# Editing a nanobody against a fungal stress-response A/B barrel protein

A histidine on a target helix marked one end of the binding site, and a strand edge marked the other. The target was a stress-response A/B barrel domain-containing protein from leotiomyceta, possibly just one domain of it.

Target sequence: MSLTHTVLFQFKADVDSNDVKETCKGFLNLKDQCIHPTSNNPYIISVKGGKDNSPEGMQNGITHGFVLTFNSAEDRDYYVKSDSAHHAFVAKVGGFLEKVIVVDFEDGVY

Starting nanobody: QVQLVESGGGLVQAGGSLRLSCAASGSIFNFFLMGWYRQAPGKQRELVAAIVSSVTKVYADSVKGRFTLSRDNAKNTVYLQMNSLKPEDTAVYYCNVLRGEQYWGQGTQVTVSS

Co-folded model of the target and the binder:
Amino acid sequence: MSLTHTVLFQFKADVDSNDVKETCKGFLNLKDQCIHPTSNNPYIISVKGGKDNSPEGMQNGITHGFVLTFNSAEDRDYYVKSDSAHHAFVAKVGGFLEKVIVVDFEDGVY
Amino acid sequence: QVQLVESGGGLVQAGGSLRLSCAASGSIFNFFLMGWYRQAPGKQRELVAAIVSSVTKVYADSVKGRFTLSRDNAKNTVYLQMNSLKPEDTAVYYCNVLRGEQYWGQGTQVTVSS
């Protein structure tokens, strides 16, 4: 079952725009950088993300959204718990963030 | 709401050691990042050491091999053991948790004299 991993960031107001851009590029680059130790291959199916542009005004402070797709909950669990490229990214960018919201789901499971 | 209380700062001679503690008022089992930042006068706040995604310890290059991060989940406390201290380590040290929102302690001063 494919699994959707949704990550919403609020960047701190005083973070330089170049740091925001590099953070976003870094997140998107995880698709290529995250390698599964068993297959020795990339295992993230897709990474999409960008700056919020919703006109509805319901962002609740969120500035950017990212959506990752995995083949399985097992691959998502490896990404979260063990993947060194993911963890290096988090350590690098965590200081730029005011808020992080994470919601994961399998399509069609209610 | 998570409240964070730091302790363990102080004045120490170069080459000495200090152990910082950060006690959380609530349960902190799952977090994006929890650890220590520091800010020296006239400098930006920088990450020193953290537990990432509740599991992985990371350290700034300037402190690797000298500082050790640990945790006691029963006490909701993280510790920073600082050995071989240098004058460059002089700063206010802040405990931080990013768990949905950011939470900061009040800071504890570490001063390393030559």
């Amino acid at each position: 079952m494919s699994l959707t991993h949704t990550v919403l960031f609020q960047f701190k107001a005083d973070v330089d725009s170049n740091d925001v851009k590099e953070t976003c590029k870094g997140f998107l680059n995880l698709k290529d950088q995250c390698i599964h130790p068993t297959s020795n291959n990339p295992y993230i199916i897709s990474v999409k993300g960008g700056k919020d542009n919703s006109p509805e005004g319901m962002q609740n402070g969120i500035t950017h959204g990212f959506v990752l797709t995995f083949n399985s909950a097992e691959d998502r669990d490896y990404y979260v718990k063990s993947d060194s490229a993911h963890h290096a990214f988090v350590a690098k960018v965590g200081g730029f963030l005011e808020k992080v919201i994470v919601v994961d789901f399998e399509d069609g499971v209610y | 709401q998570v409240q964070l209380v730091e302790s363990g700062g102080g004045l120490v001679q170069a080459g000495g050691s200090l152990r910082l503690s950060c006690a959380a008022s609530g349960s902190i089992f799952n977090f994006f990042l929890m650890g220590w930042y520091r800010q020296a006068p006239g400098k930006q706040r920088e990450l020193v050491a953290a537990i990432v995604s509740s599991v992985t310890k990371v350290y700034a290059d300037s402190v690797k091999g000298r500082f050790t991060l640990s945790r006691d989940n029963a006490k909701n406390t993280v510790y920073l053991q600082m050995n071989s201290l240098k004058p460059e380590d002089t700063a206010v040290y802040y405990c931080n948790v990013l768990r949905g929102e950011q939470y900061w302690g009040q800071g504890t001063q570490v001063t390393v004299s030559s």

All structures and binding outcomes here were computed, and none was measured. Numbering runs sequentially along each chain, without an antibody scheme.

At the start, the nanobody's CDR2 lay against the target's helical His87, Val90 and Ala91, while CDR3 paired with the strand carrying Glu98 and Val100. Each trial was compared with the parent, the best design up to that point.

## Trial 1: L33S+V52K+T56L

L33S+V52K+T56L was predicted to impair binding severely. In the parent, Leu33 grazed the target's Val90 and Gly94, Val52 rested on His87, Val90 and Ala91, and Thr56 hydrogen-bonded to His87. The variant had no reliable pose. A charge on a nonpolar patch and a lost hydroxyl were plausible costs, but the edits could not be separated.

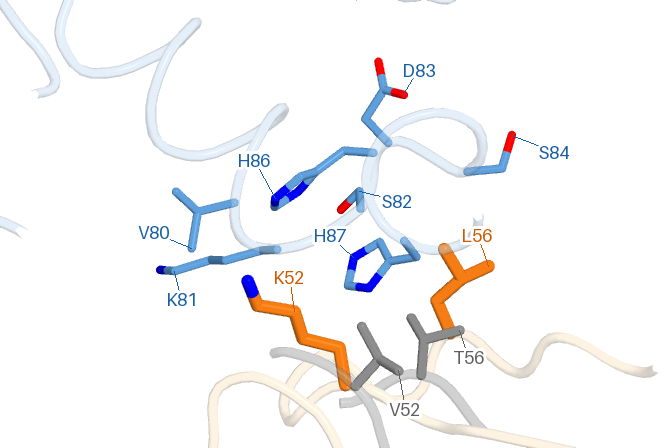
V52K and T56L near the target's His86 and His87, with old side chains gray, new ones orange and target residues blue. Only one of the repeated predictions is pictured each time, with dashes for its possible hydrogen bonds; some don't hold up in repeat predictions, and the text doesn't count them.

## Trial 2: V52L+L98H+G100S

V52L+L98H+G100S scored far below the parent. Besides enlarging Val52, it replaced Leu98, which lay against the target's Leu97 and Val100, and Gly100, whose backbone bonded to that valine. No dependable complex emerged. Histidine may have suited the greasy surface poorly, though any of the edits could have been responsible.

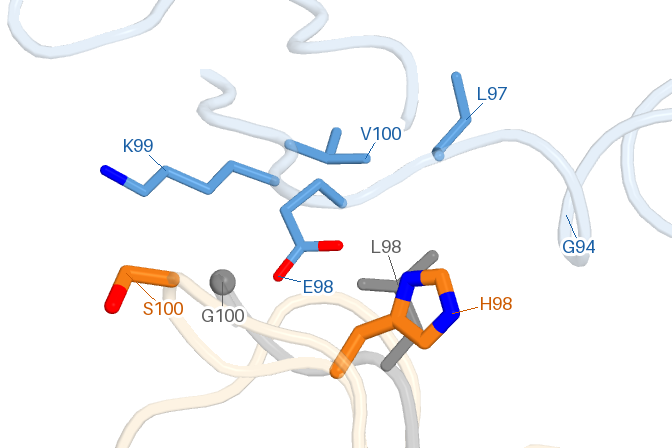
L98H and G100S beside the target's Leu97 through Val100.

## Trial 3: E101G

Predicted affinity was lower with E101G. Glu101 had only brushed the target's Glu98, so its contacts did not explain the loss. The variant's placement was uncertain; a second consecutive glycine perhaps made CDR3 too flexible.

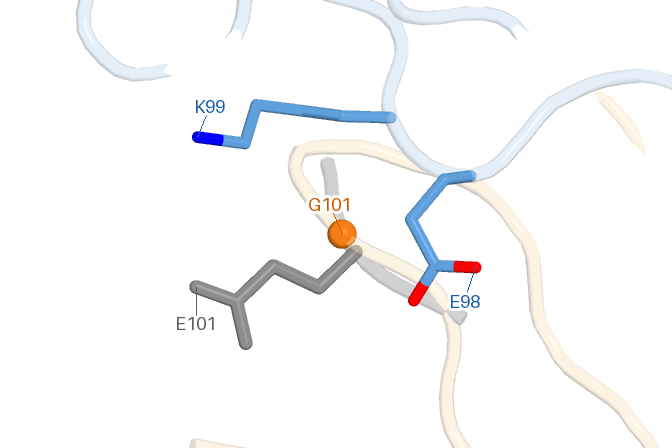
E101G near the target's Glu98 and Lys99.

## Trial 4: F32K+T56Q+E101R

F32K+T56Q+E101R was predicted to bind more weakly and could not be placed with confidence. It traded Phe32's contact with the target's Val90, Leu97 and Val100 for a charged side chain, lengthened the partner of the target's His87 and reversed a CDR3 charge. Their separate effects remained unknown.

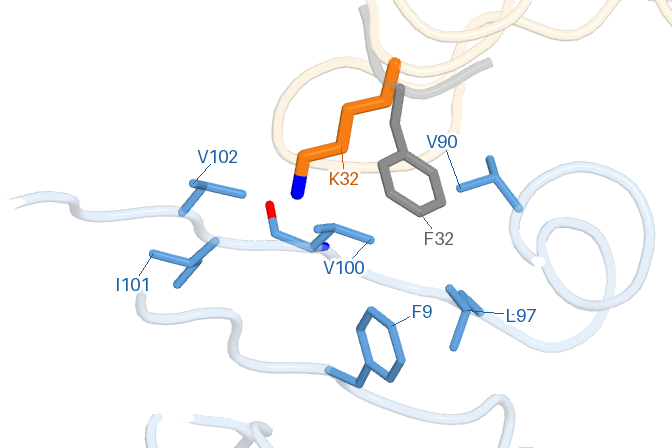
F32K, overlaid on the parent's pose, near the target's Val90, Leu97 and Val100.

## Trial 5: G100W

G100W was predicted to impair binding. Gly100 had made a main-chain hydrogen bond with the target's Val100, whereas the tryptophan variant found no convincing pose. A large ring may not have fitted where the backbones met.

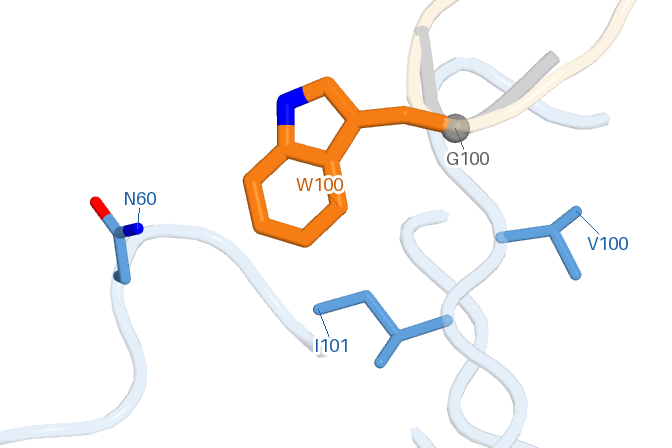
G100W near the target's Asn60, Val100 and Ile101.

## Trial 6: S53D+V58P+G100S

S53D+V58P+G100S scored below the parent, with no trustworthy pose. Ser53 had lightly touched the target's Val80, His86 and His87, Val58 had leaned on Ala91, and Gly100 had bonded to the strand. Proline could have distorted the nanobody's backbone, but it was not tested alone.

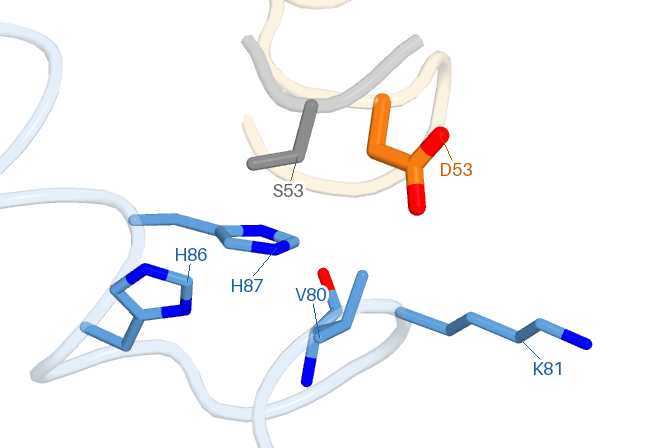
S53D near the target's Val80, Lys81, His86 and His87.

## Trial 7: G100L

With G100L, predicted affinity was lower. The parent's backbone bond to the target's Val100 gave way to an unresolved interface. Leucine is smaller than tryptophan and might suit a valine neighbour, yet it apparently did not fit either.

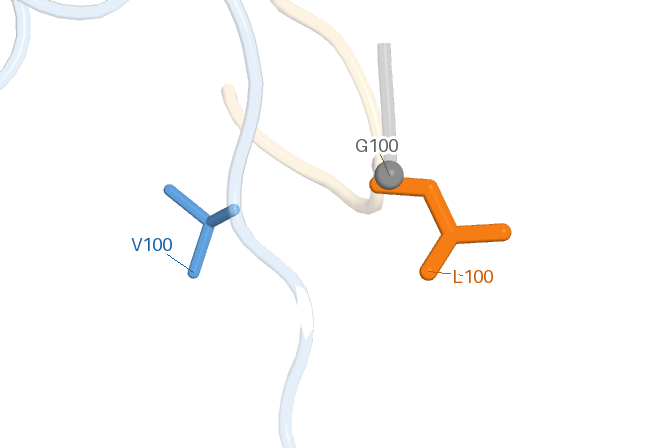
G100L beside the target's Val100.

## Trial 8: G100I

G100I was predicted to bind much more weakly, and no reliable pose remained. Isoleucine branches next to the backbone, which may have hindered the close approach that glycine made to the target's Val100.

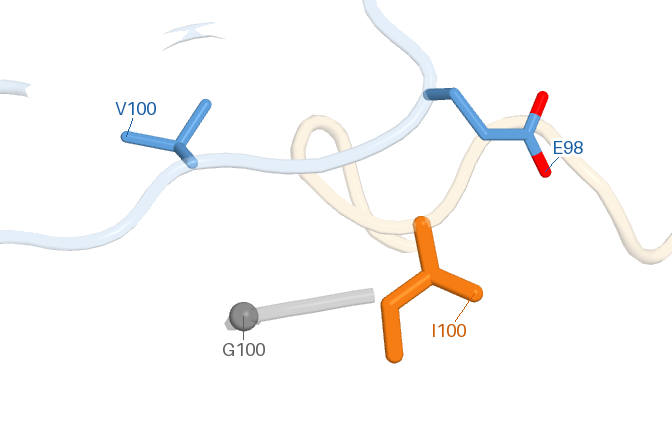
G100I, overlaid on the parent's pose, near the target's Glu98 and Val100.

## Trial 9: T56N

T56N scored below the parent. Thr56 had both touched and hydrogen-bonded to the target's His87. Asparagine can also form hydrogen bonds, but its variant was not confidently docked, suggesting that threonine's shape mattered along with its polarity.

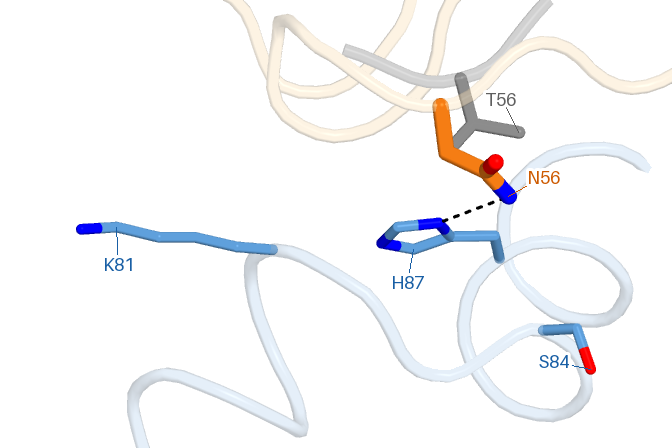
T56N near the target's Lys81, Ser84 and His87.

## Trial 10: L33N

Predicted affinity was far lower for L33N, whose pose was uncertain. Leu33's faint contact with the target's Val90 and Gly94 hardly accounted for so large a drop. The leucine may have supported neighbouring loops or covered nonpolar surface in a way an amide could not.

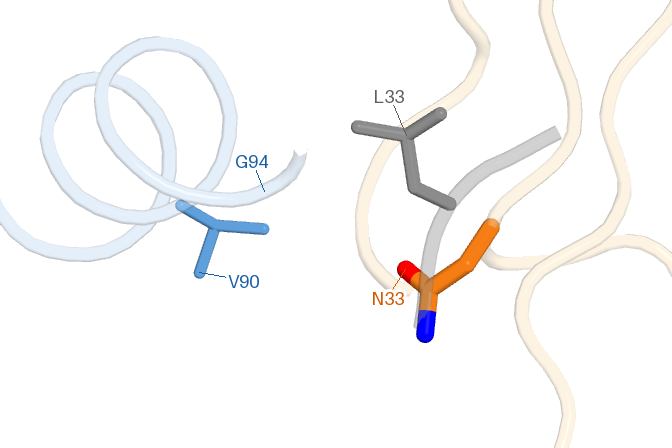
L33N, overlaid on the parent's pose, near the target's Val90 and Gly94.

## Trial 11: V52S

V52S was predicted to impair binding. Val52 had sat against the target's His87, Val90 and Ala91, and the serine variant lacked a credible pose. A smaller, polar side chain probably covered this helix face less well.

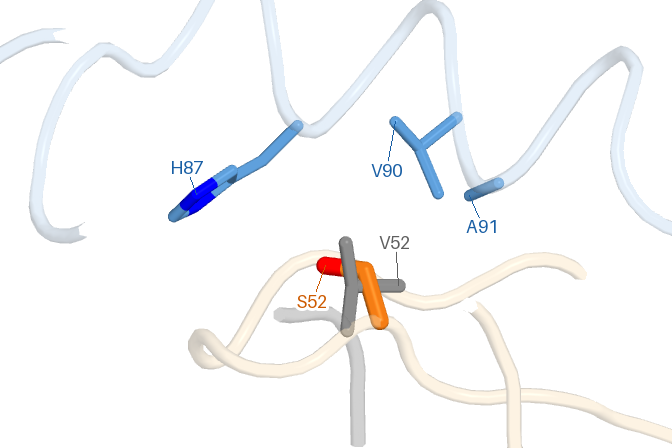
V52S facing the target's His87, Val90 and Ala91.

## Trial 12: G100V

G100V was predicted to bind more weakly. As with the larger replacements, no dependable pose stood in for glycine's pairing with the target's Val100. Together, these results suggested either little room or a backbone shape best adopted by glycine.

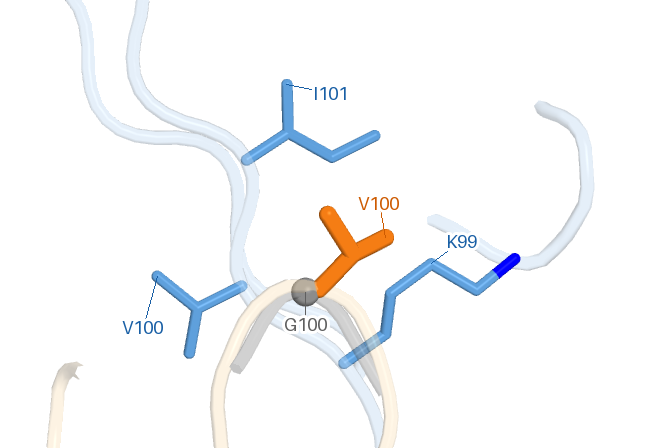
G100V near the target's Lys99, Val100 and Ile101.

## Trial 13: L33Y

L33Y scored below the parent and left the docking unsettled. Tyrosine offered more surface to the target's Val90 and Gly94 than leucine had, without benefit. Taken with L33N, this hinted at a need for a medium-sized aliphatic side chain.

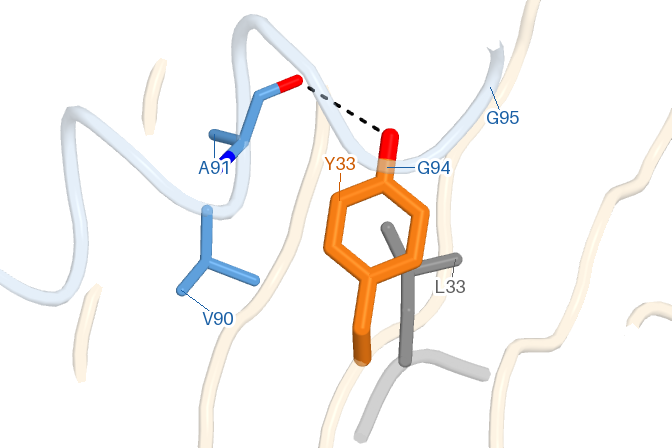
L33Y near the target's Val90, Ala91, Gly94 and Gly95.

## Trial 14: Q102I

Q102I was predicted to improve binding greatly and became the parent. Gln102 had touched the target's Glu98 and hydrogen-bonded to the backbones of Leu97 and Glu98. Ile102 gave up those bonds and nestled against both residues, so nonpolar contact seemed the better match here.

The pose also shifted. The nanobody's Tyr37 gained a hydrogen bond to the backbone of the target's Ala91 and contact with Gly94, and its Ala50 met Ala91. The target's Val100 lost both its contact with Phe32 and its bond to Gly100. The gain may therefore have reflected the whole rearrangement.

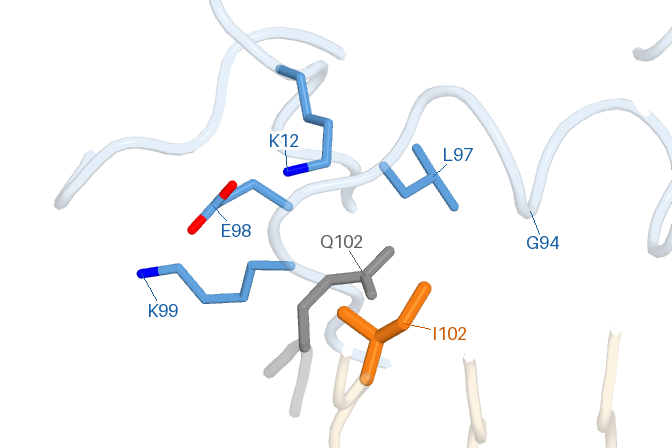
Q102I near the target's Lys12, Leu97 and Glu98.

## Trial 15: E101F

Added to Q102I, E101F raised predicted affinity further and was carried forward. Glu101 had no persistent target contact in this parent, whereas Phe101 lay against the target's Lys99, probably along its hydrocarbon stem. Two main-chain hydrogen bonds returned, from the nanobody's Gly100 to the target's Val100 and from Ile102 to the target's Glu98. The ring may have steadied the strand pairing.

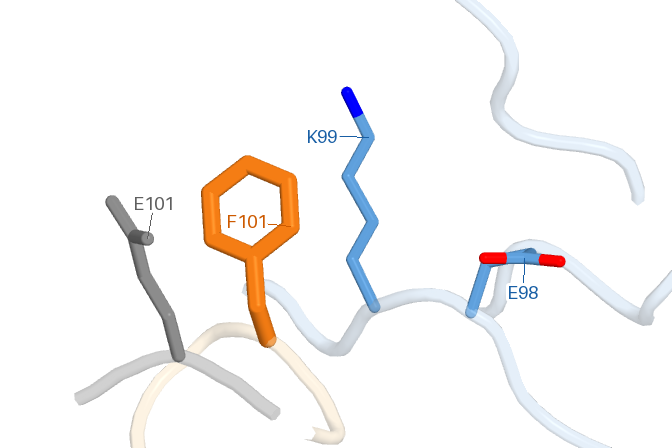
E101F beside the target's Glu98 and Lys99.

## Trial 16: F29S+N30R+F32Y

F29S+N30R+F32Y scored above the parent and was kept. Positions 29 and 30 made no lasting target contact before or after. Phe32, by now against the target's Val80, His86 and Val90, became a tyrosine that kept both valine contacts and hydrogen-bonded to Val80's backbone. That bond was a plausible contributor, but no variant isolated F32Y.

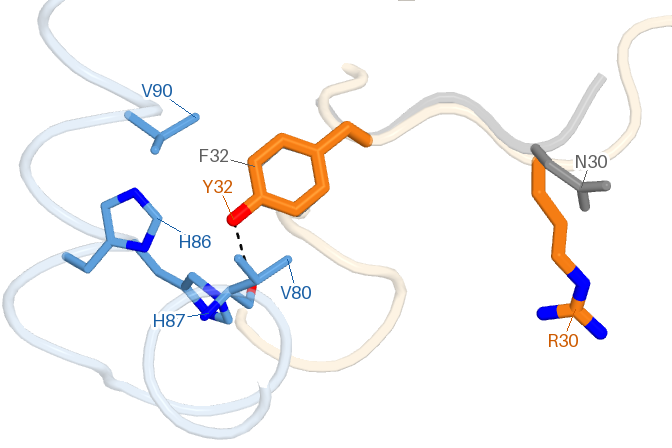
F32Y and N30R, with the target's Val80, His86, His87 and Val90.

## The best design

The best design carried F29S+N30R+F32Y+E101F+Q102I. It was predicted to bind far more tightly than the start, with a confidently modelled interface.

Final sequence: QVQLVESGGGLVQAGGSLRLSCAASGSISRFYLMGWYRQAPGKQRELVAAIVSSVTKVYADSVKGRFTLSRDNAKNTVYLQMNSLKPEDTAVYYCNVLRGFIYWGQGTQVTVSS

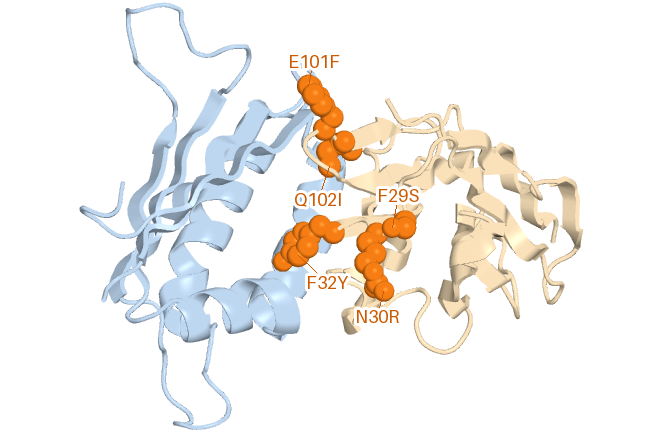
The final complex, with the target pale blue, the nanobody pale orange and side chains that differ from the start as orange spheres.

## What the predictions favor

On the helical side, the predictions favored compact nonpolar side chains: the nanobody's Leu33 and Val52 on the target's Val90, with Leu47, Ala50 and Val58 around its Ala91. Thr56 supplied a short hydroxyl partner for the target's His87. The nanobody's Tyr32, Tyr37, Ser53 and Asn96 bonded to the target backbone at Val80, Ala91, Lys81 and Gly94, respectively, though none of these bonds was tested alone.

Along the strand, the predictions favored backbone pairing flanked by hydrophobic contact. That meant leucine at nanobody position 98 and glycine at 100, both facing the target's Val100, an aromatic ring at 101 against Lys99, and isoleucine at 102 against Leu97 and Glu98.

Judged on the starting design, the changes to avoid were bulky or branched side chains at nanobody position 100, glycine at 101, asparagine or tyrosine at 33, serine at 52 and asparagine at 56.